Reshaping a minibinder against a DUF3299 protein

Our target is a DUF3299 domain-containing protein from Cytophagales. Its site is mostly loops and strands, where hydrophobic side chains mix with acidic ones.

Here is the target: MRVVLILFAWLLQSPFQGWETLSRLELVSGFDDFLGEETEVPVFSEELKGFEGEIVTIEGYVIPLQTSREGDFFVLSRFPYNNCFFCGNAGPETVAEIYTKDKVATEDSRVRVTGRLELNANDPLHLFFILSEARVTPLD

And here is our starting binder, with 65 residues and three helices: DEPNKKNLWKLRLAARILYVQVKYPKDGRGLSREEVEEYLRDFVRANGIPERYIPLVADLVFNYQ

Structure prediction before any mutation:
Amino acid sequence: MRVVLILFAWLLQSPFQGWETLSRLELVSGFDDFLGEETEVPVFSEELKGFEGEIVTIEGYVIPLQTSREGDFFVLSRFPYNNCFFCGNAGPETVAEIYTKDKVATEDSRVRVTGRLELNANDPLHLFFILSEARVTPLD
Amino acid sequence: DEPNKKNLWKLRLAARILYVQVKYPKDGRGLSREEVEEYLRDFVRANGIPERYIPLVADLVFNYQ
Repeated sequence: MRVVLILFAWLLQSPFQGWETLSRLELVSGFDDFLGEETEVPVFSEELKGFEGEIVTIEGYVIPLQTSREGDFFVLSRFPYNNCFFCGNAGPETVAEIYTKDKVATEDSRVRVTGRLELNANDPLHLFFILSEARVTPLD
Repeated sequence: DEPNKKNLWKLRLAARILYVQVKYPKDGRGLSREEVEEYLRDFVRANGIPERYIPLVADLVFNYQ
């Protein structure tokens, strides 16, 4: 038993676990260059930073954006879309910016997204998590 | 007064949404600055964000390179 558990622990070296891995960050006080004042900025865990540049998979809900162009970006939410997801129940760790040439399903569609992970702490026009060159597969 | 800093991150999301509607509108007409600021007014009120951030976000949306 004990020897088998040790071998499996080595094989289970911190695999990417979707939103759970993405949520391994803290918001700390720091200077926000865009706002010109002290605010909360992300500090990504060493585990999460270890996935930057890797191909990862997450599943979630398409948040509608008013764009007509196929293959533009969309926002993926960990939780189903509603008009109040900004109201404090969801943090910045629950949304991701997805760049894909695949056709994106209609709003509220649940999808699987596989793409290259980028982490963003400093650019105010991008979210914390970016998946580029992504493939999108409908789940429902 | 001190802003509720826990909600300031949401300005990134609002900026990104508005930027798309300014640069890549569905109907070929981008949002005007007045329309962007009207959206932001509702957004900051819903999230307890001071209104002083409205022109900063609008500037970002229209001047992003």

Every structure and binding effect I describe is computed, not measured. Each variant is built on the best design so far, which I call the reference. Swapped residues are always the binder's, and the partners they touch are the target's.

We begin in helix 1 with K6R+R12Y. Lys6 grazes target Glu40, while Arg12 hydrogen-bonds to the backbone of Asp123 and rests on Pro124. Given these swaps, we expect diminished binding. No reliable pose emerges. Losing arginine's backbone bond is a plausible cause, though the swaps aren't separated.

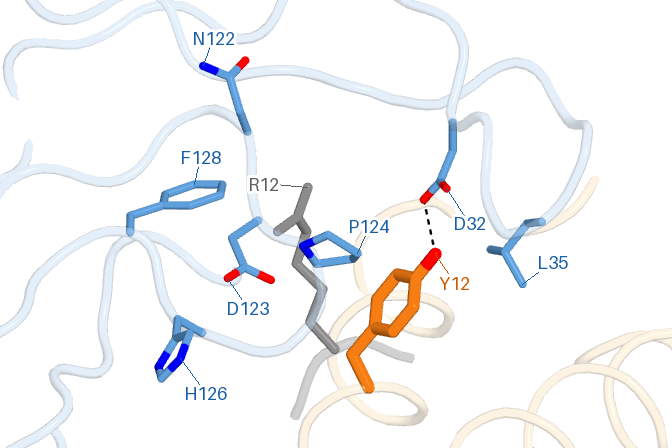
R12Y near target Asp123 and Pro124, with the old side chain gray, the new one orange and target residues blue. These views use one predicted model apiece and draw its polar contacts as dashes; some don't hold up in repeat predictions, and the text doesn't count them.

Next is L11Y, where a helix 1 leucine just brushes target Leu35. Once it is introduced, the predicted interaction strengthens greatly, and this becomes the reference. Tyr11 lies against both Phe34 and Leu35, so the larger ring probably covers hydrophobic surface that leucine couldn't reach. Binder Trp9 also picks up target Phe128, and binder Lys10 bonds to the Gly88 backbone.

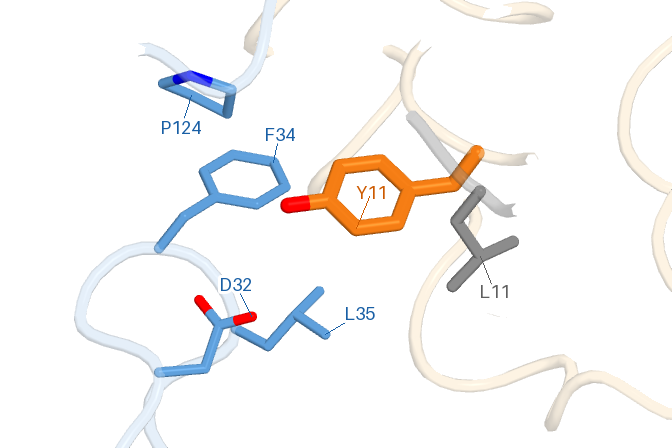
L11Y beside target Phe34, Leu35 and Pro124.

L56Y changes a helix 3 leucine that sits on the same Phe34 and Leu35. The computed call: worse. Tyr56 only skims Phe34, and binder Arg16 loses contact with target His126. From this side, the patch seems to fit leucine better than a long, rigid ring.

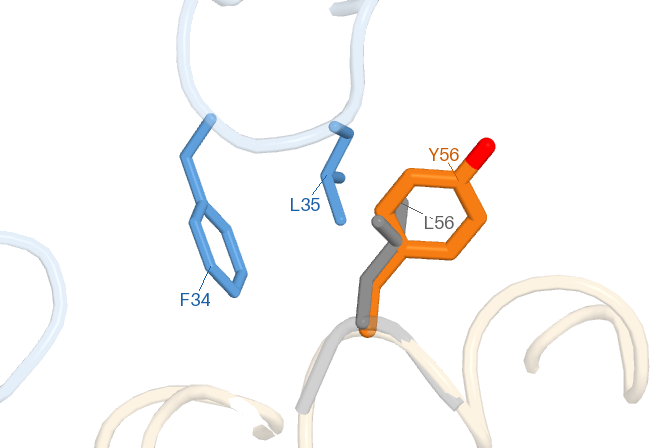
L56Y beside target Phe34 and Leu35.

Now take P3I+Y64R. Pro3, early in helix 1, has no steady partner; Tyr64, in the tail, hydrogen-bonds to target Asp123 and touches Leu125. For predicted binding, the pair is beneficial, and we carry it forward. Ile3 hardly reaches Glu37, while Arg64 keeps Leu125 and forms a salt bridge with Asp123. Binder Arg16 gains a hydrogen bond to His126. The charge pairing is an attractive explanation, but either swap could contribute.

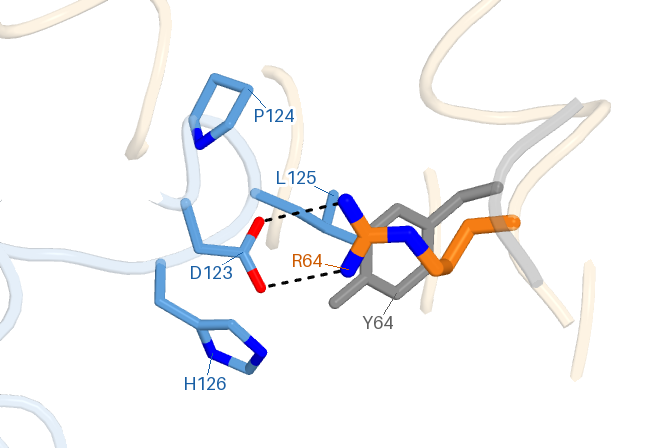
Y64R near target Asp123 and Leu125.

Consider W9I+Y11F+A15Y+L60V. Trp9 lies against target Gly91, Pro92, Val95 and Phe128, and Tyr11 against Phe34, Leu35 and Pro124. Ala15 grazes Pro124 and Leu125, which Leu60 covers from helix 3 along with Phe34. Given these swaps, expected binding is greatly diminished, with no dependable pose. Shrinking two hydrophobic contacts while enlarging a nearby alanine may spoil the fit.

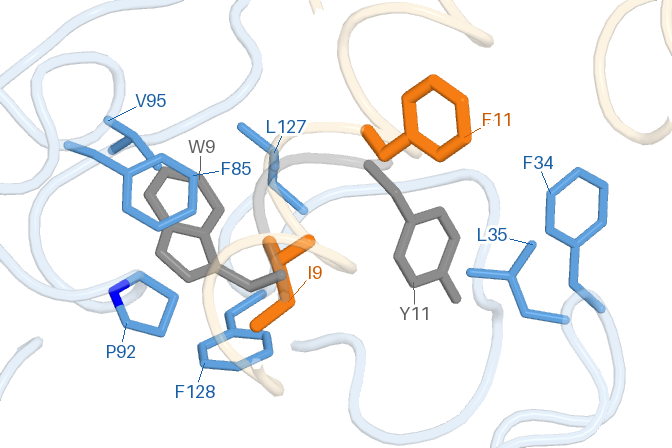
W9I and Y11F among target Phe34, Leu35, Pro92 and Phe128.

In L8A+V20R+Q21L+Y24N, Leu8 touches target Leu35 and Thr39, and Val20 touches Phe73. Gln21 and the loop residue Tyr24 only brush Gln66 and Glu70, respectively. Once these swaps are in, the modelled interaction strengthens, and all four join the reference. Arg20 keeps Phe73, adds Thr67 and makes a salt bridge with Asp72. Ala8 retains Thr39, Leu21 stays marginal, and Asn24 has no steady partner. Elsewhere, binder Arg12 settles against His126, while Arg16 loses its hydrogen bond there and binder Lys5 and Ile17 shed contacts. Arginine plausibly suits a ring beside an acid, though Arg20 isn't tested alone.

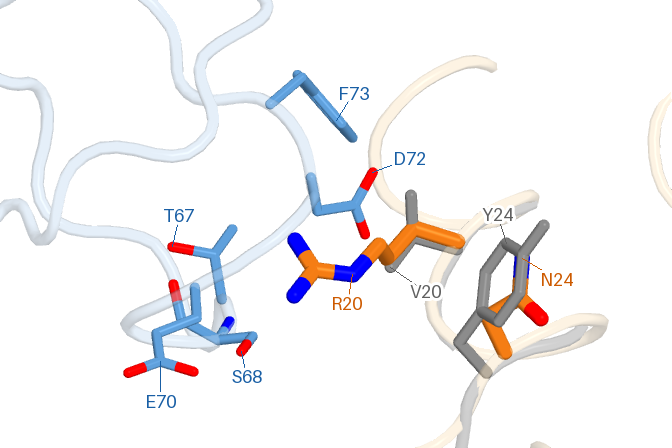
V20R and Y24N near target Thr67, Glu70, Asp72 and Phe73.

What about R12P+L21S? Arg12 now bonds to the target backbone at Ala121, Asp123 and His126, while Leu21 skims Gln66. The predicted call: far worse. The binder has no clear placement. Proline cannot donate those bonds and tends to break a helix, making it the likelier culprit.

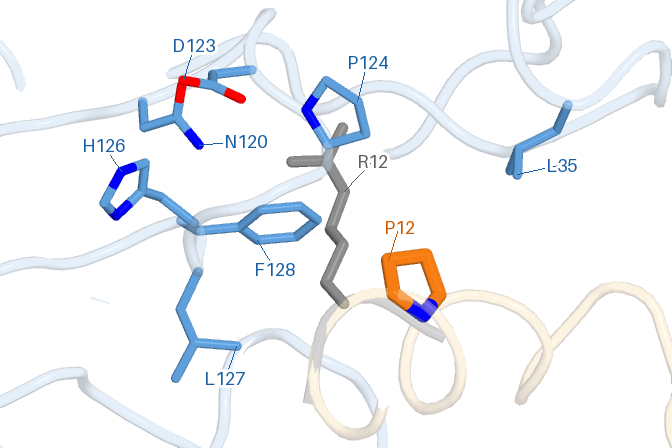
R12P near target Asp123, His126 and Phe128.

R16Y replaces a helix 1 arginine that pairs with target Glu97, hydrogen-bonds to Tyr99 and leans on Phe73 and His126. For modelled binding, this swap alone is very harmful, leaving no trustworthy pose. Tyrosine lacks the charge and flexibility that this network apparently needs.

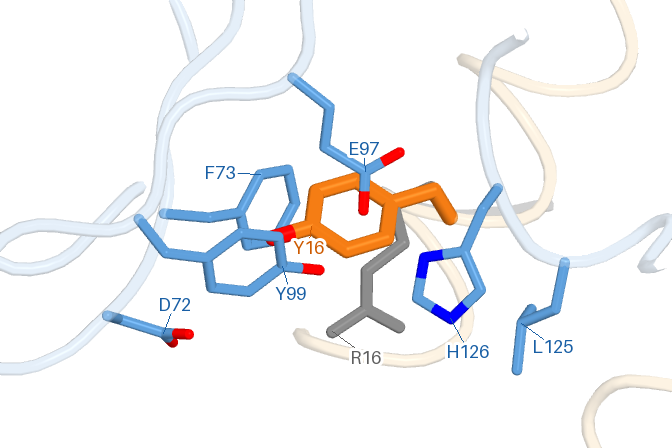
R16Y, laid onto the earlier design's pose, near target Phe73, Glu97 and Tyr99.

W9Y+R16I+Y19F+R52K changes that arginine again, along with Trp9 by target Pro92, Tyr19 on Leu125, and helix 3's Arg52, which pairs with Glu37. Given this set, we expect much weaker binding. The pose is unresolved. Losing Arg16 may be enough, so we learn little about the gentler swaps.

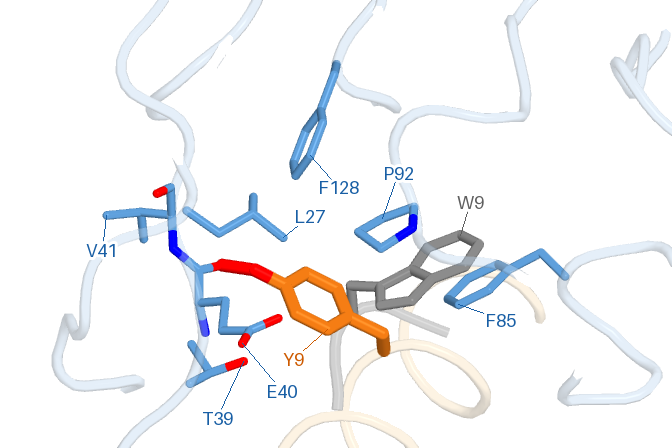
W9Y near target Phe85, Pro92 and Phe128.

N7Q lengthens a helix 1 side chain that lightly touches target Gly88. Once it is introduced, the predicted interaction weakens sharply, and no convincing pose remains. That faint contact doesn't explain so large an effect.

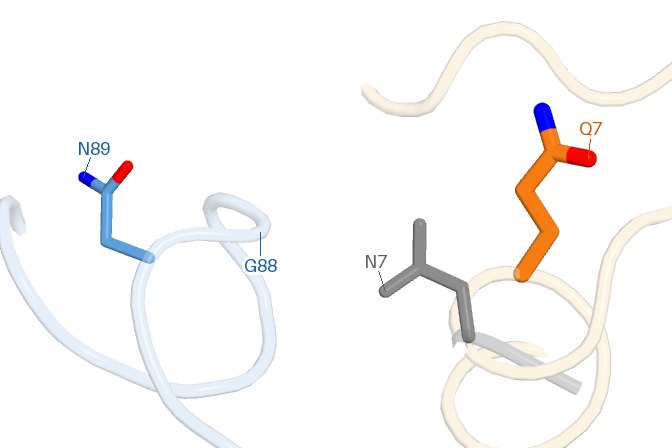
N7Q beside target Gly88 and Asn89.

W9I+R12I alters the tryptophan against target Pro92 and Phe128 and the arginine bonded to the loop around Asp123. The computed call: far worse, with no settled pose. Isoleucine offers neither a broad ring nor side-chain hydrogen bonds, and either loss could matter.

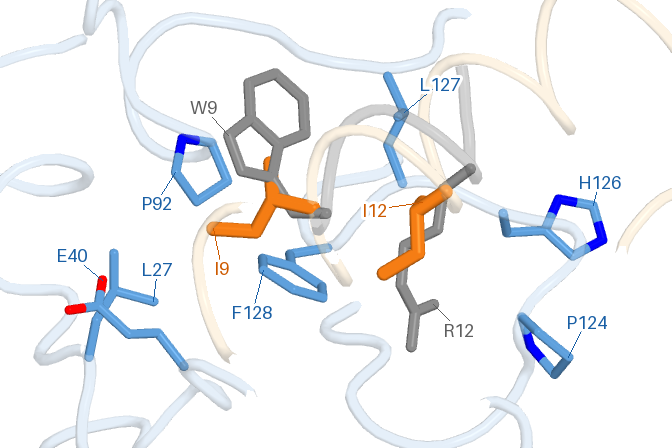
R12I and W9I, laid onto the earlier design's pose, near target Pro92, Pro124 and Phe128.

Now A8E+K10Q+R16D+K26R. Ala8 touches target Thr39, Lys10 bonds to the backbone of Phe86 and Gly88, Arg16 pairs with Glu97, and the loop's Lys26 grazes Glu70. For predicted binding, the combination is very harmful. There is no reliable pose to inspect, but an aspartate facing Glu97 would probably be repelled.

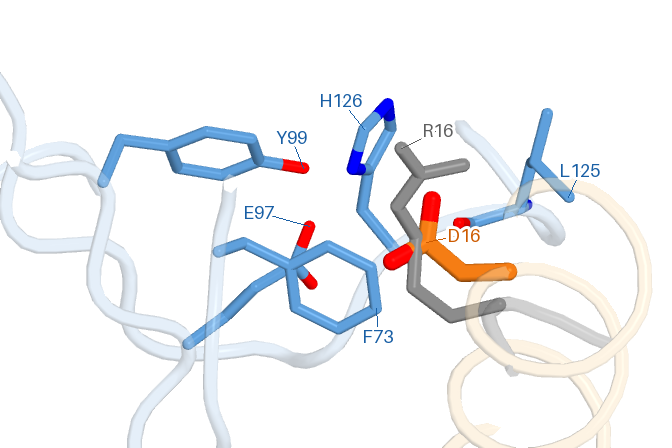
R16D, laid onto the earlier design's pose, near target Glu97 and Tyr99.

R12I+R20K changes the arginines that meet the target's Asp123 loop and its Asp72. Given both swaps, expected binding falls steeply, and the placement is uncertain. Lysine at least keeps its charge, so I suspect the missing backbone bonds from position 12.

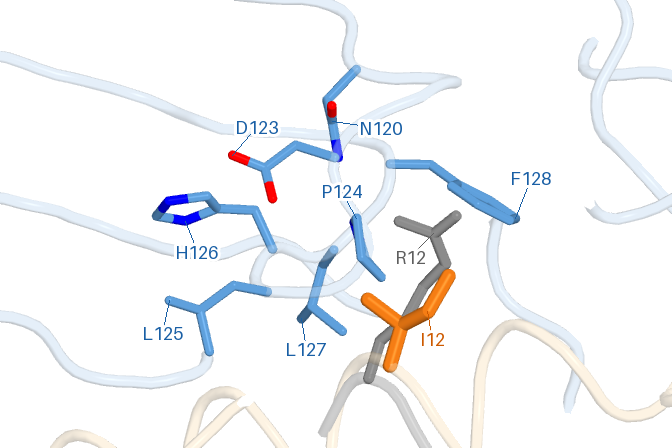
R12I, laid onto the earlier design's pose, near target Asp123 and His126.

In Y11I+Y53G+V57M+L60E, Tyr11 and Leu60 cover target Phe34 and Pro124, Val57 brushes Phe34, and Tyr53 touches Leu35 and hydrogen-bonds to Glu37. Once these are in, the modelled interaction weakens greatly, without a credible pose. The hydrophobic patch probably loses cover, and glycine may also loosen helix 3.

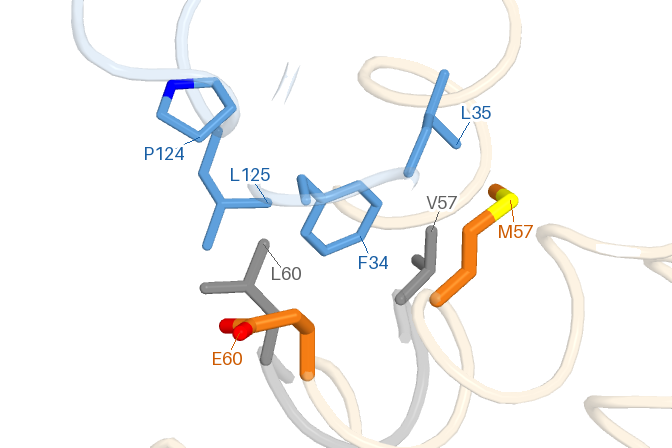
L60E and V57M near target Phe34, Pro124 and Leu125.

N7Q+K26P involves two light contacts, with target Gly88 and Glu70. The predicted call: far worse, again with no clear placement. N7Q does this by itself, so we can't assign blame to the proline.

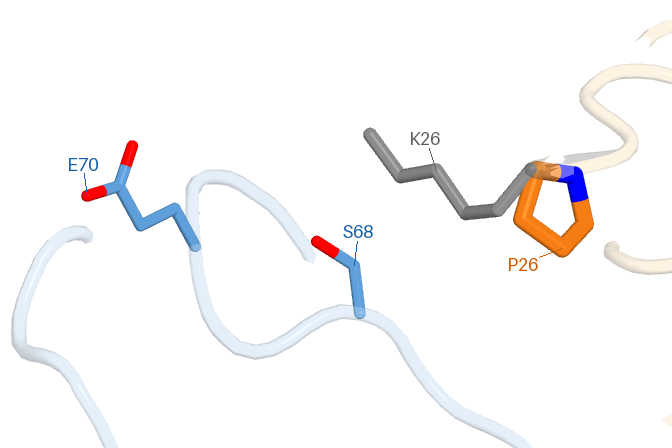
K26P, laid onto the earlier design's pose, near target Ser68 and Glu70.

K5N+Y11M+R16W+R20L runs along helix 1, where the old residues meet target Thr39, the Phe34 patch, Glu97 and Asp72, in that order. For computed binding, it is very harmful. The binder shifts, with Asn5 bonding to Glu40 and Trp16 to Glu97 and the Leu125 backbone. Met11 only grazes Phe34, Leu20 keeps just Phe73, and binder Trp9 leaves Gly91 and Val95. Binder Arg12 finds a salt bridge with Asp32, but the new contacts apparently can't repay the lost charge pairs and packing.

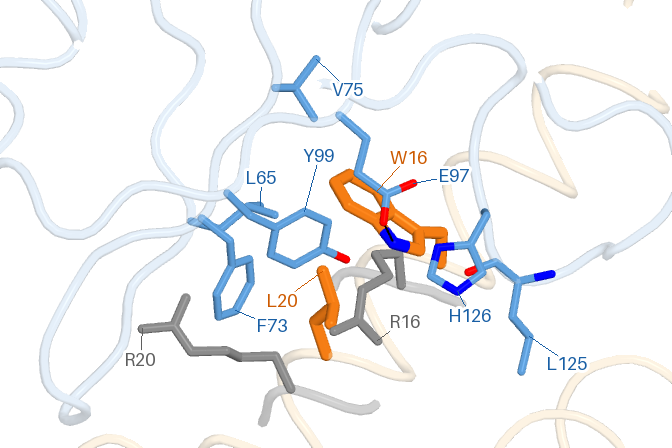
R16W and R20L near target Phe73, Glu97 and Leu125.

Take A8I+R16L+N47E+L60M. Ala8 touches target Thr39, Arg16 pairs with Glu97, Asn47 in helix 2 skims Phe85 and Phe86, and Leu60 covers Phe34, Pro124 and Leu125. Given these swaps, we expect greatly diminished binding. In the shifted pose, Ile8 meets Leu35, Met60 keeps leucine's partners, and Glu47 has no steady contact. Leu16 touches Phe73 and Glu97 without arginine's polar bonds, a likely cost. Binder Lys5 gains a salt bridge with Glu40, but binder Trp9 and Arg12 each lose part of their hold.

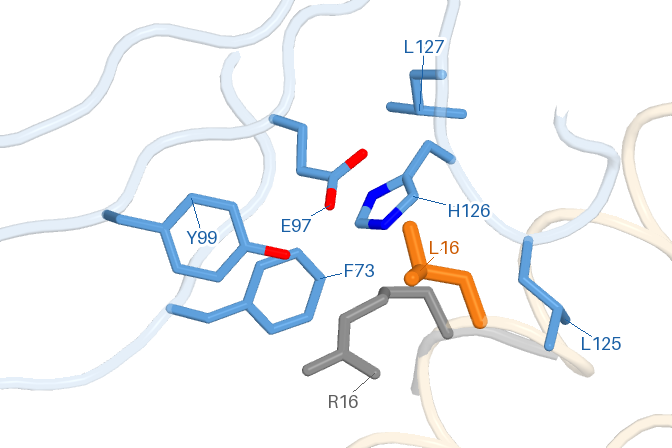
R16L near target Phe73, Glu97 and Tyr99.

The best design therefore carries P3I+L8A+L11Y+V20R+Q21L+Y24N+Y64R. It has a confidently modelled interface and is predicted to bind far better than the start.

Here is its sequence: DEINKKNAWKYRLAARILYRLVKNPKDGRGLSREEVEEYLRDFVRANGIPERYIPLVADLVFNRQ

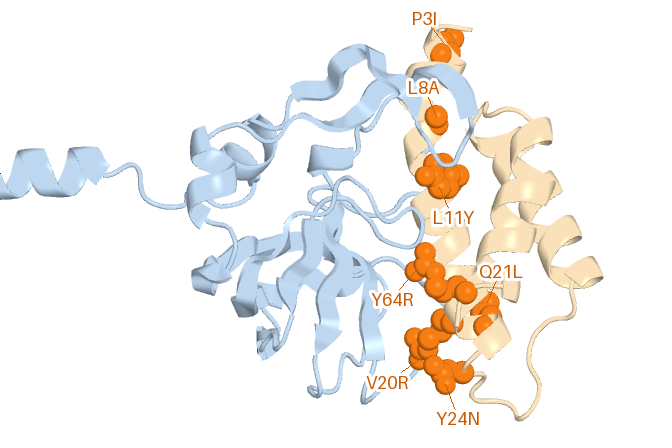
The final complex, with the target pale blue, the binder pale orange and side chains that differ from the start as orange spheres.

So what does this target want? The predictions favor a first helix with arginine at 12 for the backbone of the target's Asp123 loop, at 16 for Glu97 and Tyr99, and probably at 20 for Asp72. They favor large rings on that helix too, Trp9 against target Pro92 and Phe128, and Tyr11 over Phe34 and Leu35. Leucines at binder positions 56 and 60 complete that patch, and Arg64 appears to suit target Asp123. Single swaps support the choices at 11, 16 and 56; the others rest on contacts and combined swaps.

The predictions argue against replacing Arg12 or Arg16, putting tyrosine at 56, or thinning the hydrophobic cover. They also favor keeping the binder's Asn7 over glutamine, however little it seems to touch.